Researcher: A phenylalanine near a cluster of methionines marks this site, which otherwise lies largely among charged residues. The target is a sensor of an ECF-type sigma factor from Bacteroidota, and the design is a helical minibinder of 79 residues.

The target sequence is: MKKTLIFGLLLSTAAVIAQPKMGDRAELEKKKEKIEAIKMAYLTDELEFTVAESQAFWPVYNELQNKEQELREQQRTSLKKLSGDEPSGKEVEKMLYSFADTHIAIEELRKSYLDDFIEVIGAKKTAQLLRAEKEFGRRMMERMTGTDRPRDRGHGPGPNGGRPMR

The starting binder is: SELEKLFEALEEFFIYAMIEKGDDDDDEVIEFMREFREEYEAVKDSDDGIKPLKNVAAGLFRNFFGDDDFDDFEDAFNR

The predicted pose of the binder on its target:
Amino acid sequence: MKKTLIFGLLLSTAAVIAQPKMGDRAELEKKKEKIEAIKMAYLTDELEFTVAESQAFWPVYNELQNKEQELREQQRTSLKKLSGDEPSGKEVEKMLYSFADTHIAIEELRKSYLDDFIEVIGAKKTAQLLRAEKEFGRRMMERMTGTDRPRDRGHGPGPNGGRPMR
Amino acid sequence: SELEKLFEALEEFFIYAMIEKGDDDDDEVIEFMREFREEYEAVKDSDDGIKPLKNVAAGLFRNFFGDDDFDDFEDAFNR
Repeated sequence: MKKTLIFGLLLSTAAVIAQPKMGDRAELEKKKEKIEAIKMAYLTDELEFTVAESQAFWPVYNELQNKEQELREQQRTSLKKLSGDEPSGKEVEKMLYSFADTHIAIEELRKSYLDDFIEVIGAKKTAQLLRAEKEFGRRMMERMTGTDRPRDRGHGPGPNGGRPMR
Repeated sequence: SELEKLFEALEEFFIYAMIEKGDDDDDEVIEFMREFREEYEAVKDSDDGIKPLKNVAAGLFRNFFGDDDFDDFEDAFNR
């Protein structure tokens, strides 16, 4: 895939002088928080969390999400040390196993949290959580096809600081 | 405005999709945000910016996710 030139990674001088872009990173964090709030509202509604369930669930869910993110960051850092655009066959082989190993580590991590989820929301809602997470991606895509729909459960507001992604 | 709402929904979707794919870092996402806003600014004062903005989004989706995933996106988007 030849994606690089479309980015125009010539952000050097043109992008430039007025921009020690602390504001760009802060803006990205705001967007991430909004997306997380949409997901949290969606999961709360779909799983019909009680107040007690919500208070117990979100710390556990956010802890898991943070640990998943750490594993993915470790992989990304390790892969940056390999040859860029022209990896050797051995480097490609190493990349394949590294991706598989990270996937396994994430699934083991998820499995290790099942008892905690079952304790706080029960087995049935834990299974529903897994389905709802798969459905959320489709829900985000559907937001673009229904212009001006008065769906009043628009689940964008309410950033509670959780990290529902992944 | 309707155009601005479309821009925001598209931006949020692309940020979500880039993060879910898991092979980018914040600098790549920030560069996407900058480029996509420039495209929006180019069309926001036109009489009908909806179609040009959708065309930009379709091109970005194809570049990030490939042609196979693009067919699914295009079907949903052009409904």

What kind of evidence do we have?

Modeller: Every structure and every change in binding is computed, with none measured. Each mutant is compared with the baseline, the best design up to that point.

Researcher: What happens with Tyr16Gln and Phe73Met in the binder?

Modeller: The pair gives a large predicted loss, with no reliable placement on the target. Tyr16, in the first helix, lies against the target's Ile35, Phe136, Gly137 and Met140, while Phe73, in the fourth, meets its Met144. Removing both rings probably leaves these nonpolar surfaces poorly covered.

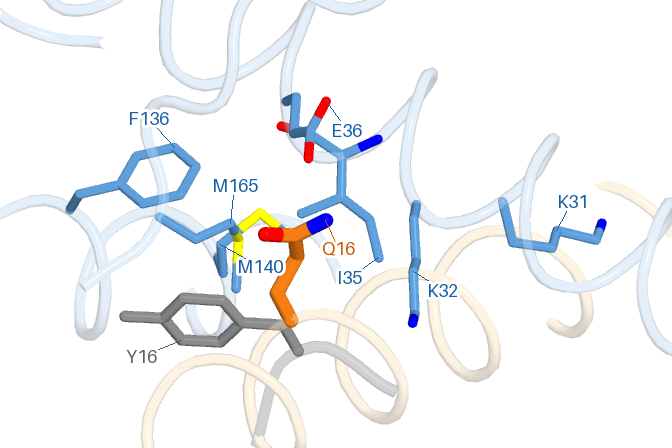
Tyr16Gln overlaid on the baseline pose near the target's Ile35, Phe136 and Met140, with the old side chain gray, the new one orange and target residues blue. The close-ups each come from a single predicted structure, whose polar contacts are dashed; the text goes by what most predictions agree on, which may be fewer bonds.

Researcher: And Asp25Ser with Glu31Ser?

Modeller: This mutant is predicted to be neutral, so the baseline stays. In the loop, Ser25 gives up the salt bridge to the target's Lys80 and only grazes its Arg76. In the second helix, position 31 leaves the target's Leu11. The binder repositions, and neither old contact seems essential.

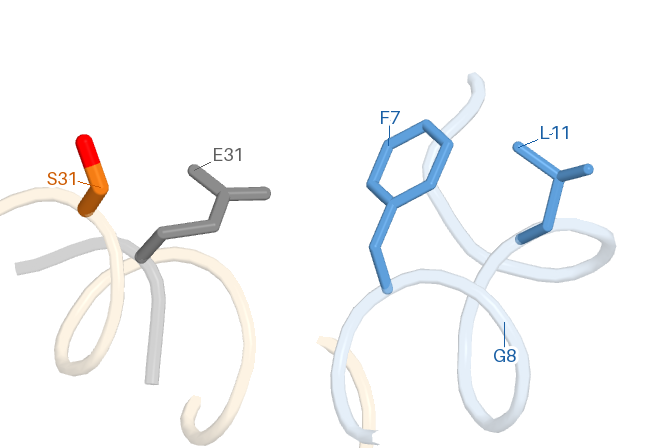
Glu31Ser with the target's Phe7, Gly8 and Leu11.

Researcher: What about Ile15Asp and Met33Lys?

Modeller: They score far below the baseline, and no dependable complex emerges. Ile15 rests against the target's Lys31 and Ile35, and Met33 against its Glu27 and Leu28. Even charged residues offer nonpolar stems for packing, and putting charges against those stems may be costly.

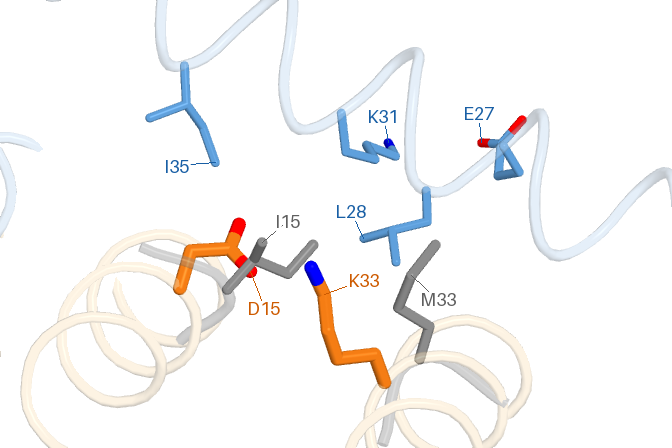
Ile15Asp and Met33Lys overlaid on the baseline pose beside the target's Glu27, Leu28, Lys31 and Ile35.

Researcher: How do Ala9Val and Asn63Leu fare?

Modeller: Predicted binding is about unchanged. Ala9 only brushes the target's Met144, whereas valine meets both Arg143 and Met144. Leu63, in the third helix, reaches the target's Lys3 and Phe7. The binder resettles and picks up other contacts too, but the extra packing brings no advantage and neither substitution is kept.

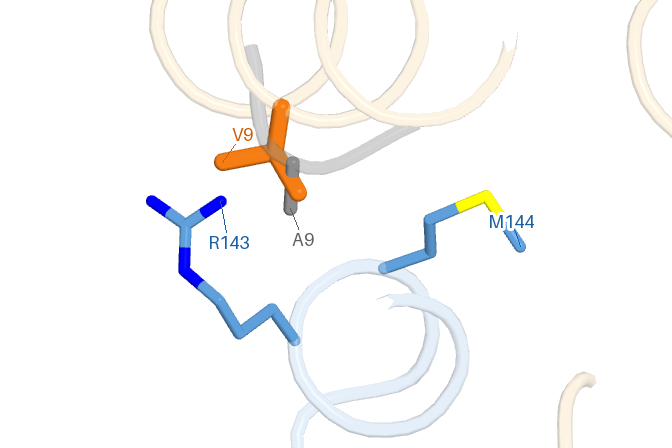
Ala9Val beside the target's Arg143 and Met144.

Researcher: What do Glu20Ser and Gly22Leu do?

Modeller: They are predicted to be beneficial, and this mutant becomes the baseline. Position 20 has no lasting target contact either way. Position 22 trades a backbone hydrogen bond to the target's Arg76 for packing against its Lys3, and the binder's Glu11 and Met33 gain packing against the target's Lys31. Leucine may steady the end of the first helix better than glycine, but neither substitution can be credited alone.

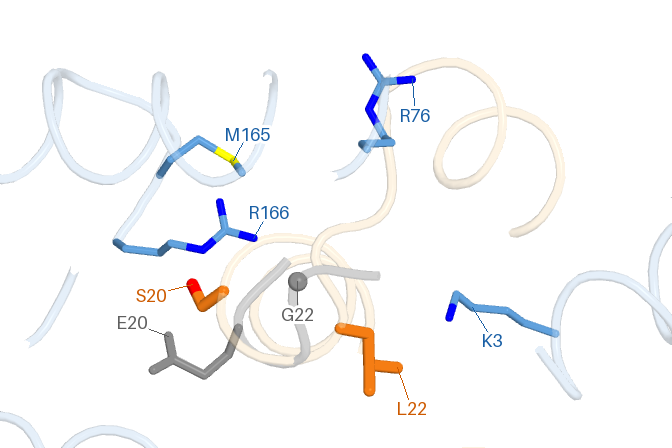
Gly22Leu and Glu20Ser with the target's Lys3, Arg76, Met165 and Arg166.

Researcher: What follows from Asp25Tyr and Glu31Leu?

Modeller: The mutant is predicted to bind much more weakly. Tyr25 only skims the target's Arg76, which the binder's Asp24 now meets. Leu31 reaches the target's Ala18, but the binder's Glu12 loses its packing against the target's Ile35. Serines here were tolerated, so added hydrophobic bulk is a likelier problem than lost charge.

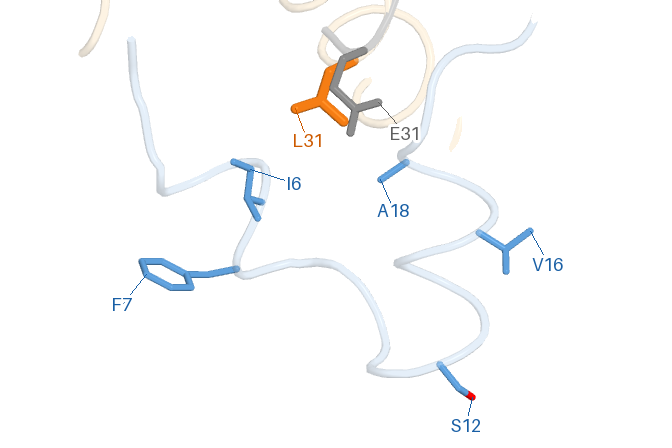
Glu31Leu with the target's Phe7, Val16 and Ala18.

Researcher: And Asp23Asn together with Phe77Gln?

Modeller: That is a predicted gain, and both carry forward into the baseline. Asp23 simply lies against the target's Arg72. Asn23 hydrogen-bonds to that residue's backbone and to the target's Arg76, and packs against both. An amide can donate hydrogen bonds as well as accept them, which may suit this spot. Meanwhile, Gln77 gives up the phenylalanine's contact with the target's Met144, and the binder's Glu11 loses its recent packing. The asparagine is a plausible cause, though it is not tested alone.

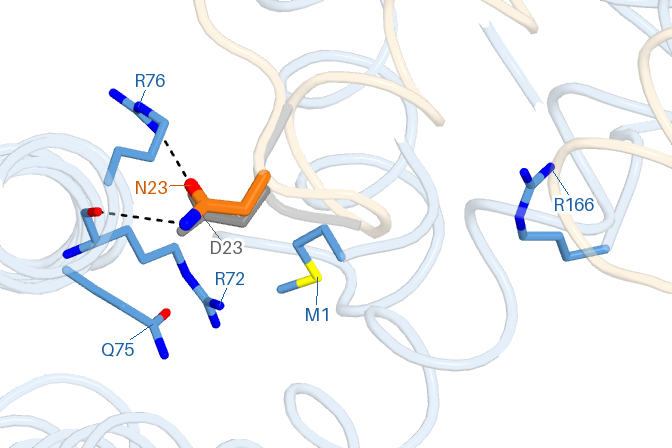
Asp23Asn near the target's Arg72, Gln75 and Arg76.

Researcher: What is the result of Lys5Met and Tyr16Trp?

Modeller: They are predicted to be strongly deleterious, leaving the binder's position uncertain. Lys5 has no persistent target contact, so suspicion falls on position 16. Tryptophan is aromatic too, but its double ring may not fit among the target's Ile35, Phe136, Gly137 and Met140.

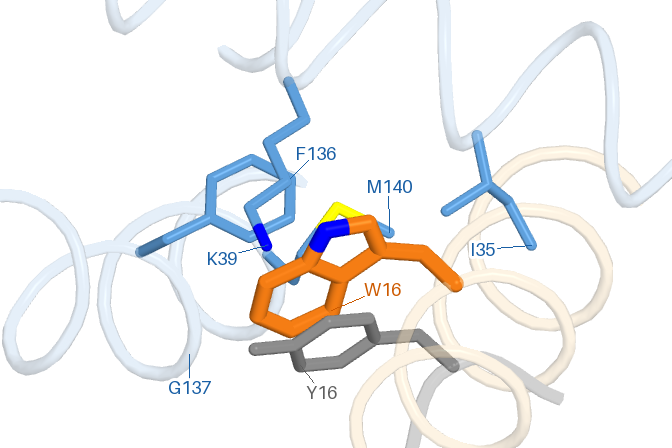
Tyr16Trp overlaid on the baseline pose among the target's Ile35, Phe136, Gly137 and Met140.

Researcher: And Tyr16Trp paired with Asn63Lys?

Modeller: This also scores far below the baseline, without a trustworthy complex. Asn63 makes no regular contact with the target, so the shared tryptophan is the likely cause. Together with the glutamine mutant, this suggests that the patch favors a ring of about tyrosine's size.

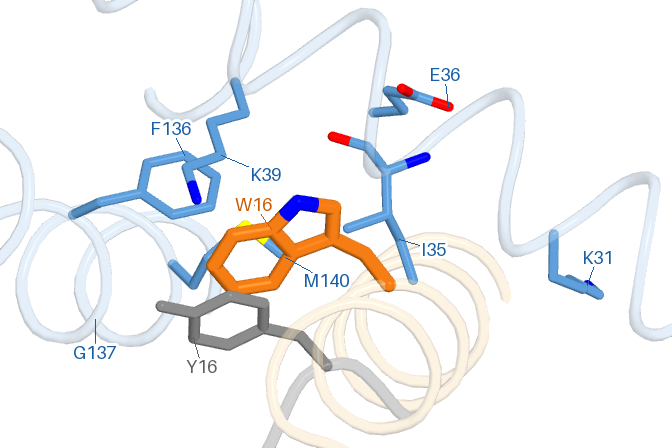
Tyr16Trp overlaid on the baseline pose near the target's Ile35, Lys39, Phe136 and Met140.

Researcher: How about Ile15Leu and Gln77Met?

Modeller: The predicted loss is large. Leu15 still meets the target's Lys31 and Ile35 and adds its Leu28, while Met77 restores contact with its Met144. However, the binder moves: its Glu12, Asn23 and Met33 lose packing against the target's Ile35, Arg76 and Glu27, respectively. Leucine branches differently from isoleucine and may force that move, though methionine could contribute.

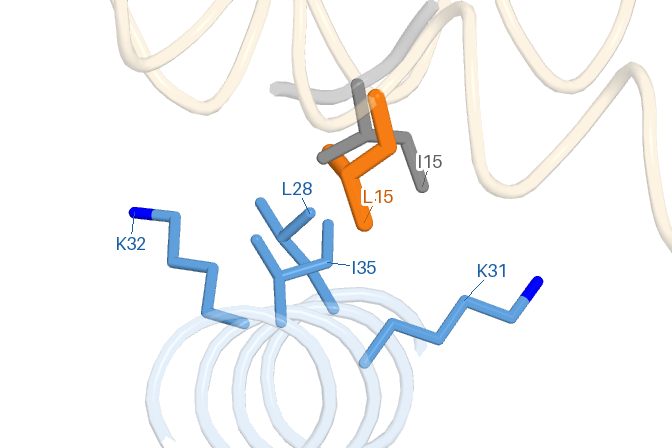
Ile15Leu beside the target's Leu28, Lys31, Lys32 and Ile35.

Researcher: What comes of Ala9Gln and Glu39Tyr?

Modeller: Binding is predicted to be much weaker. Gln9 keeps alanine's contact with the target's Met144 and adds a hydrogen bond to the backbone of its Arg143, while position 39 stays out of the interface. The binding geometry changes, but the contacts do not explain the loss.

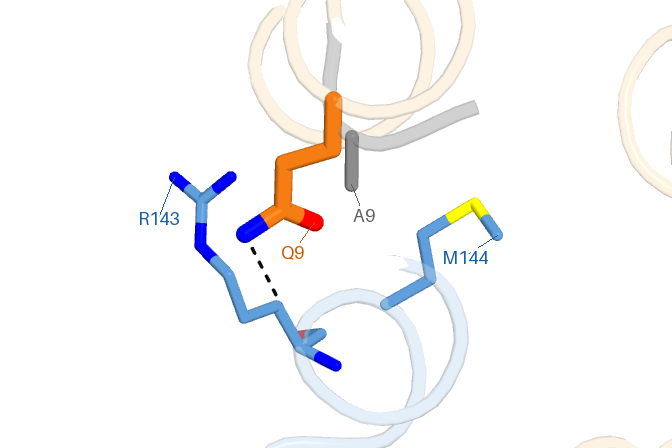
Ala9Gln beside the target's Arg143 and Met144.

Researcher: And Asp24Phe with Asp69Gln?

Modeller: They score level with the baseline and are not adopted. Either side chain at loop position 24 only brushes the target's Arg76, and position 69 makes no lasting contact. The binder adjusts, bringing its Leu6 against the target's Met144. Both substituted positions appear peripheral.

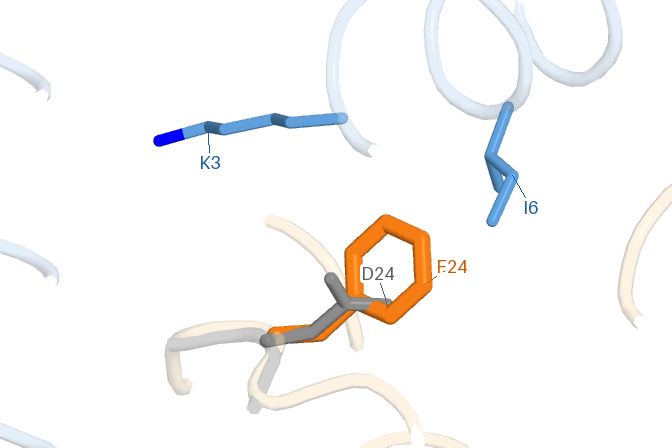
Asp24Phe with the target's Lys3 and Ile6.

Researcher: What do the predictions say about Glu2Leu and Glu12Ile?

Modeller: The pair is predicted to be highly deleterious, with no convincing docking. Glu2 only grazes the target's Thr147 and Asp148. Glu12, however, forms salt bridges with the target's Lys34 and Arg143 and lies against its Ile35. Isoleucine cannot pair with those positive charges, which probably accounts for much of the loss.

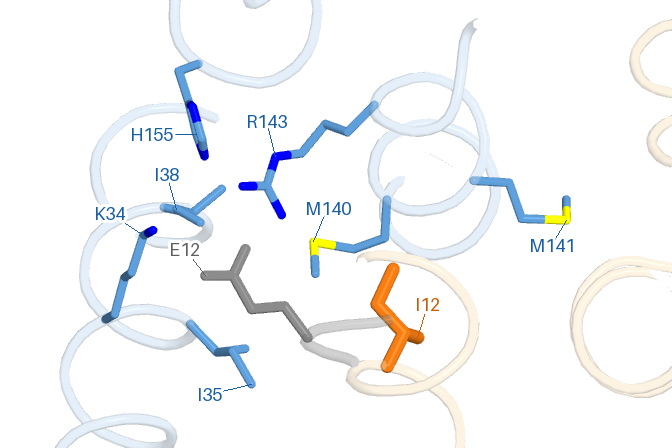
Glu12Ile overlaid on the baseline pose near the target's Lys34, Ile35 and Arg143.

Researcher: What about Leu22Gly and Asn23Leu?

Modeller: This mutant is predicted to bind more weakly. Leu22 has no stable target contact in the current baseline, and glycine only skims the target's Arg72 and Arg76. Leu23 loses asparagine's hydrogen bonds and packing with both. The binder shifts, and its Asp24 forms a salt bridge with that Arg76, apparently without compensating. This fits a useful role for the amide, although glycine's flexibility may also matter.

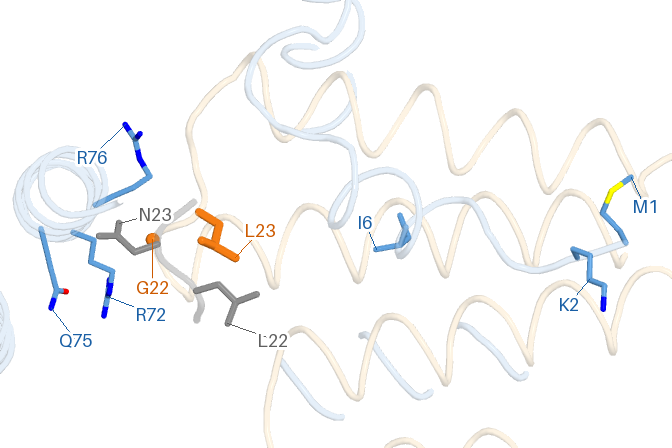
Asn23Leu and Leu22Gly near the target's Arg72, Gln75 and Arg76.

Researcher: How do Ile15Lys and Met33Phe compare?

Modeller: They score far lower, and no reliable binding arrangement is found. Lysine would put a positive charge beside the target's Lys31, while a rigid ring would replace the flexible methionine against its Glu27, Leu28 and Lys31. Every replacement of Ile15 so far accompanies a large loss, suggesting that both shape and hydrophobicity count, though each has a partner substitution.

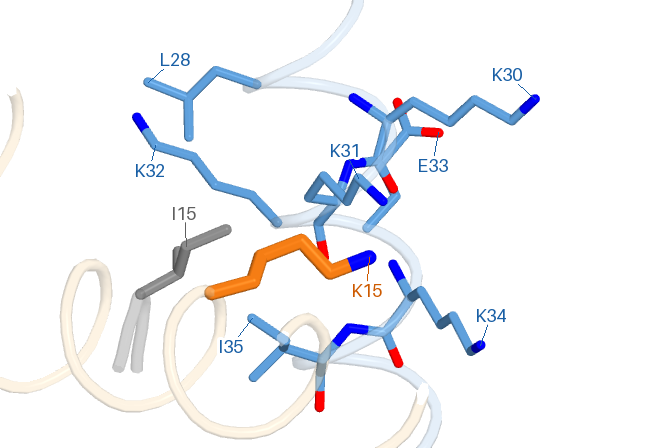
Ile15Lys overlaid on the baseline pose near the target's Leu28, Lys31, Lys32 and Ile35.

Researcher: And Glu31Gln with Glu35Asp?

Modeller: The result is a large predicted loss. Neither of these second-helix positions holds a contact with the target before or after, though the binder sits differently. Aspartate favors helices less than glutamate does, but the contacts offer no explanation.

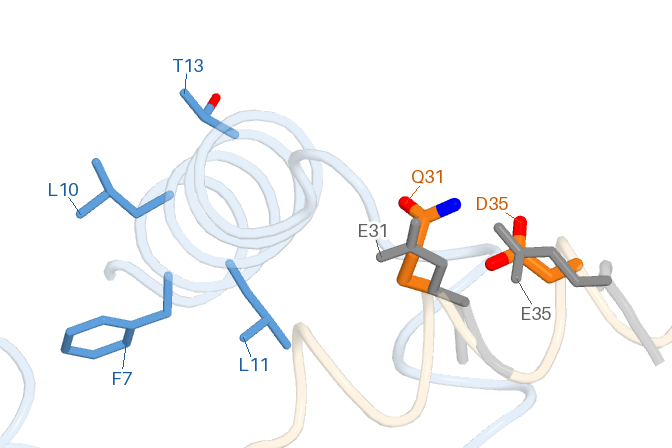
Glu31Gln and Glu35Asp with the target's Phe7, Leu10, Leu11 and Thr13.

Researcher: What happens with Glu12Ile and Arg34Leu?

Modeller: They are predicted to be strongly deleterious, and the complex cannot be placed with confidence. The binder's Arg34 has no persistent target contact in this baseline. Glu12Ile now accompanies a large loss with two different partners, which points to its salt bridges with the target's Lys34 and Arg143.

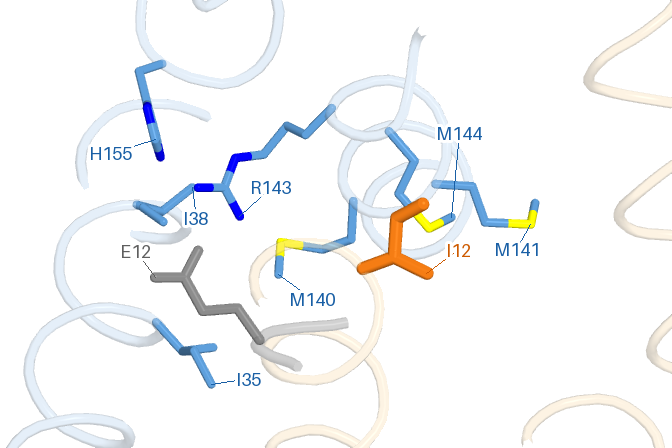
Glu12Ile overlaid on the baseline pose near the target's Ile35, Met140, Arg143 and Met144.

Researcher: Which design comes out best overall?

Modeller: The one carrying Glu20Ser, Gly22Leu, Asp23Asn and Phe77Gln. It scores far above the starting binder, and its predicted interface is confident.

Its sequence is: SELEKLFEALEEFFIYAMISKLNDDDDEVIEFMREFREEYEAVKDSDDGIKPLKNVAAGLFRNFFGDDDFDDFEDAQNR

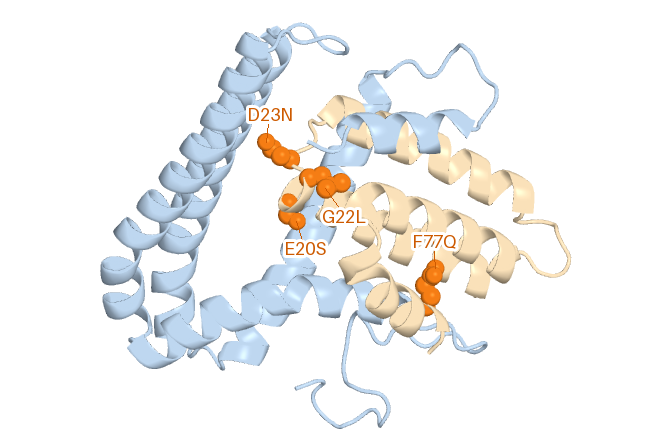
The whole final complex, with the target pale blue, the binder pale orange and side chains that differ from the start as orange spheres.

Researcher: So what does this target want from a binder?

Modeller: The predictions favor a first helix with glutamate at 12 between the target's Lys34 and Arg143, isoleucine at 15 against its Lys31 and Ile35, and tyrosine at 16 on the patch around its Phe136. The binder's Ala9, Leu10, Phe13 and Phe73 cover the target's methionine cluster, while its Val29, Ile30 and Met33 gather around the target's Leu28.

In the loop, they favor asparagine at 23, hydrogen-bonding to the target's Arg72 backbone and Arg76, alongside the retained Ser20 and Leu22. Salt bridges from the binder's Glu11, Asp26, Asp27 and Arg37 complete the modelled interface, although their importance is untested.

The predictions argue against removing the charge at 12, changing the shape or polarity at 15, or replacing Tyr16 with something bulkier or nonaromatic. Since all substitutions come in pairs, these preferences remain inferences. Extra contacts are no guarantee either, as mutants that add them while displacing the binder show no predicted gain.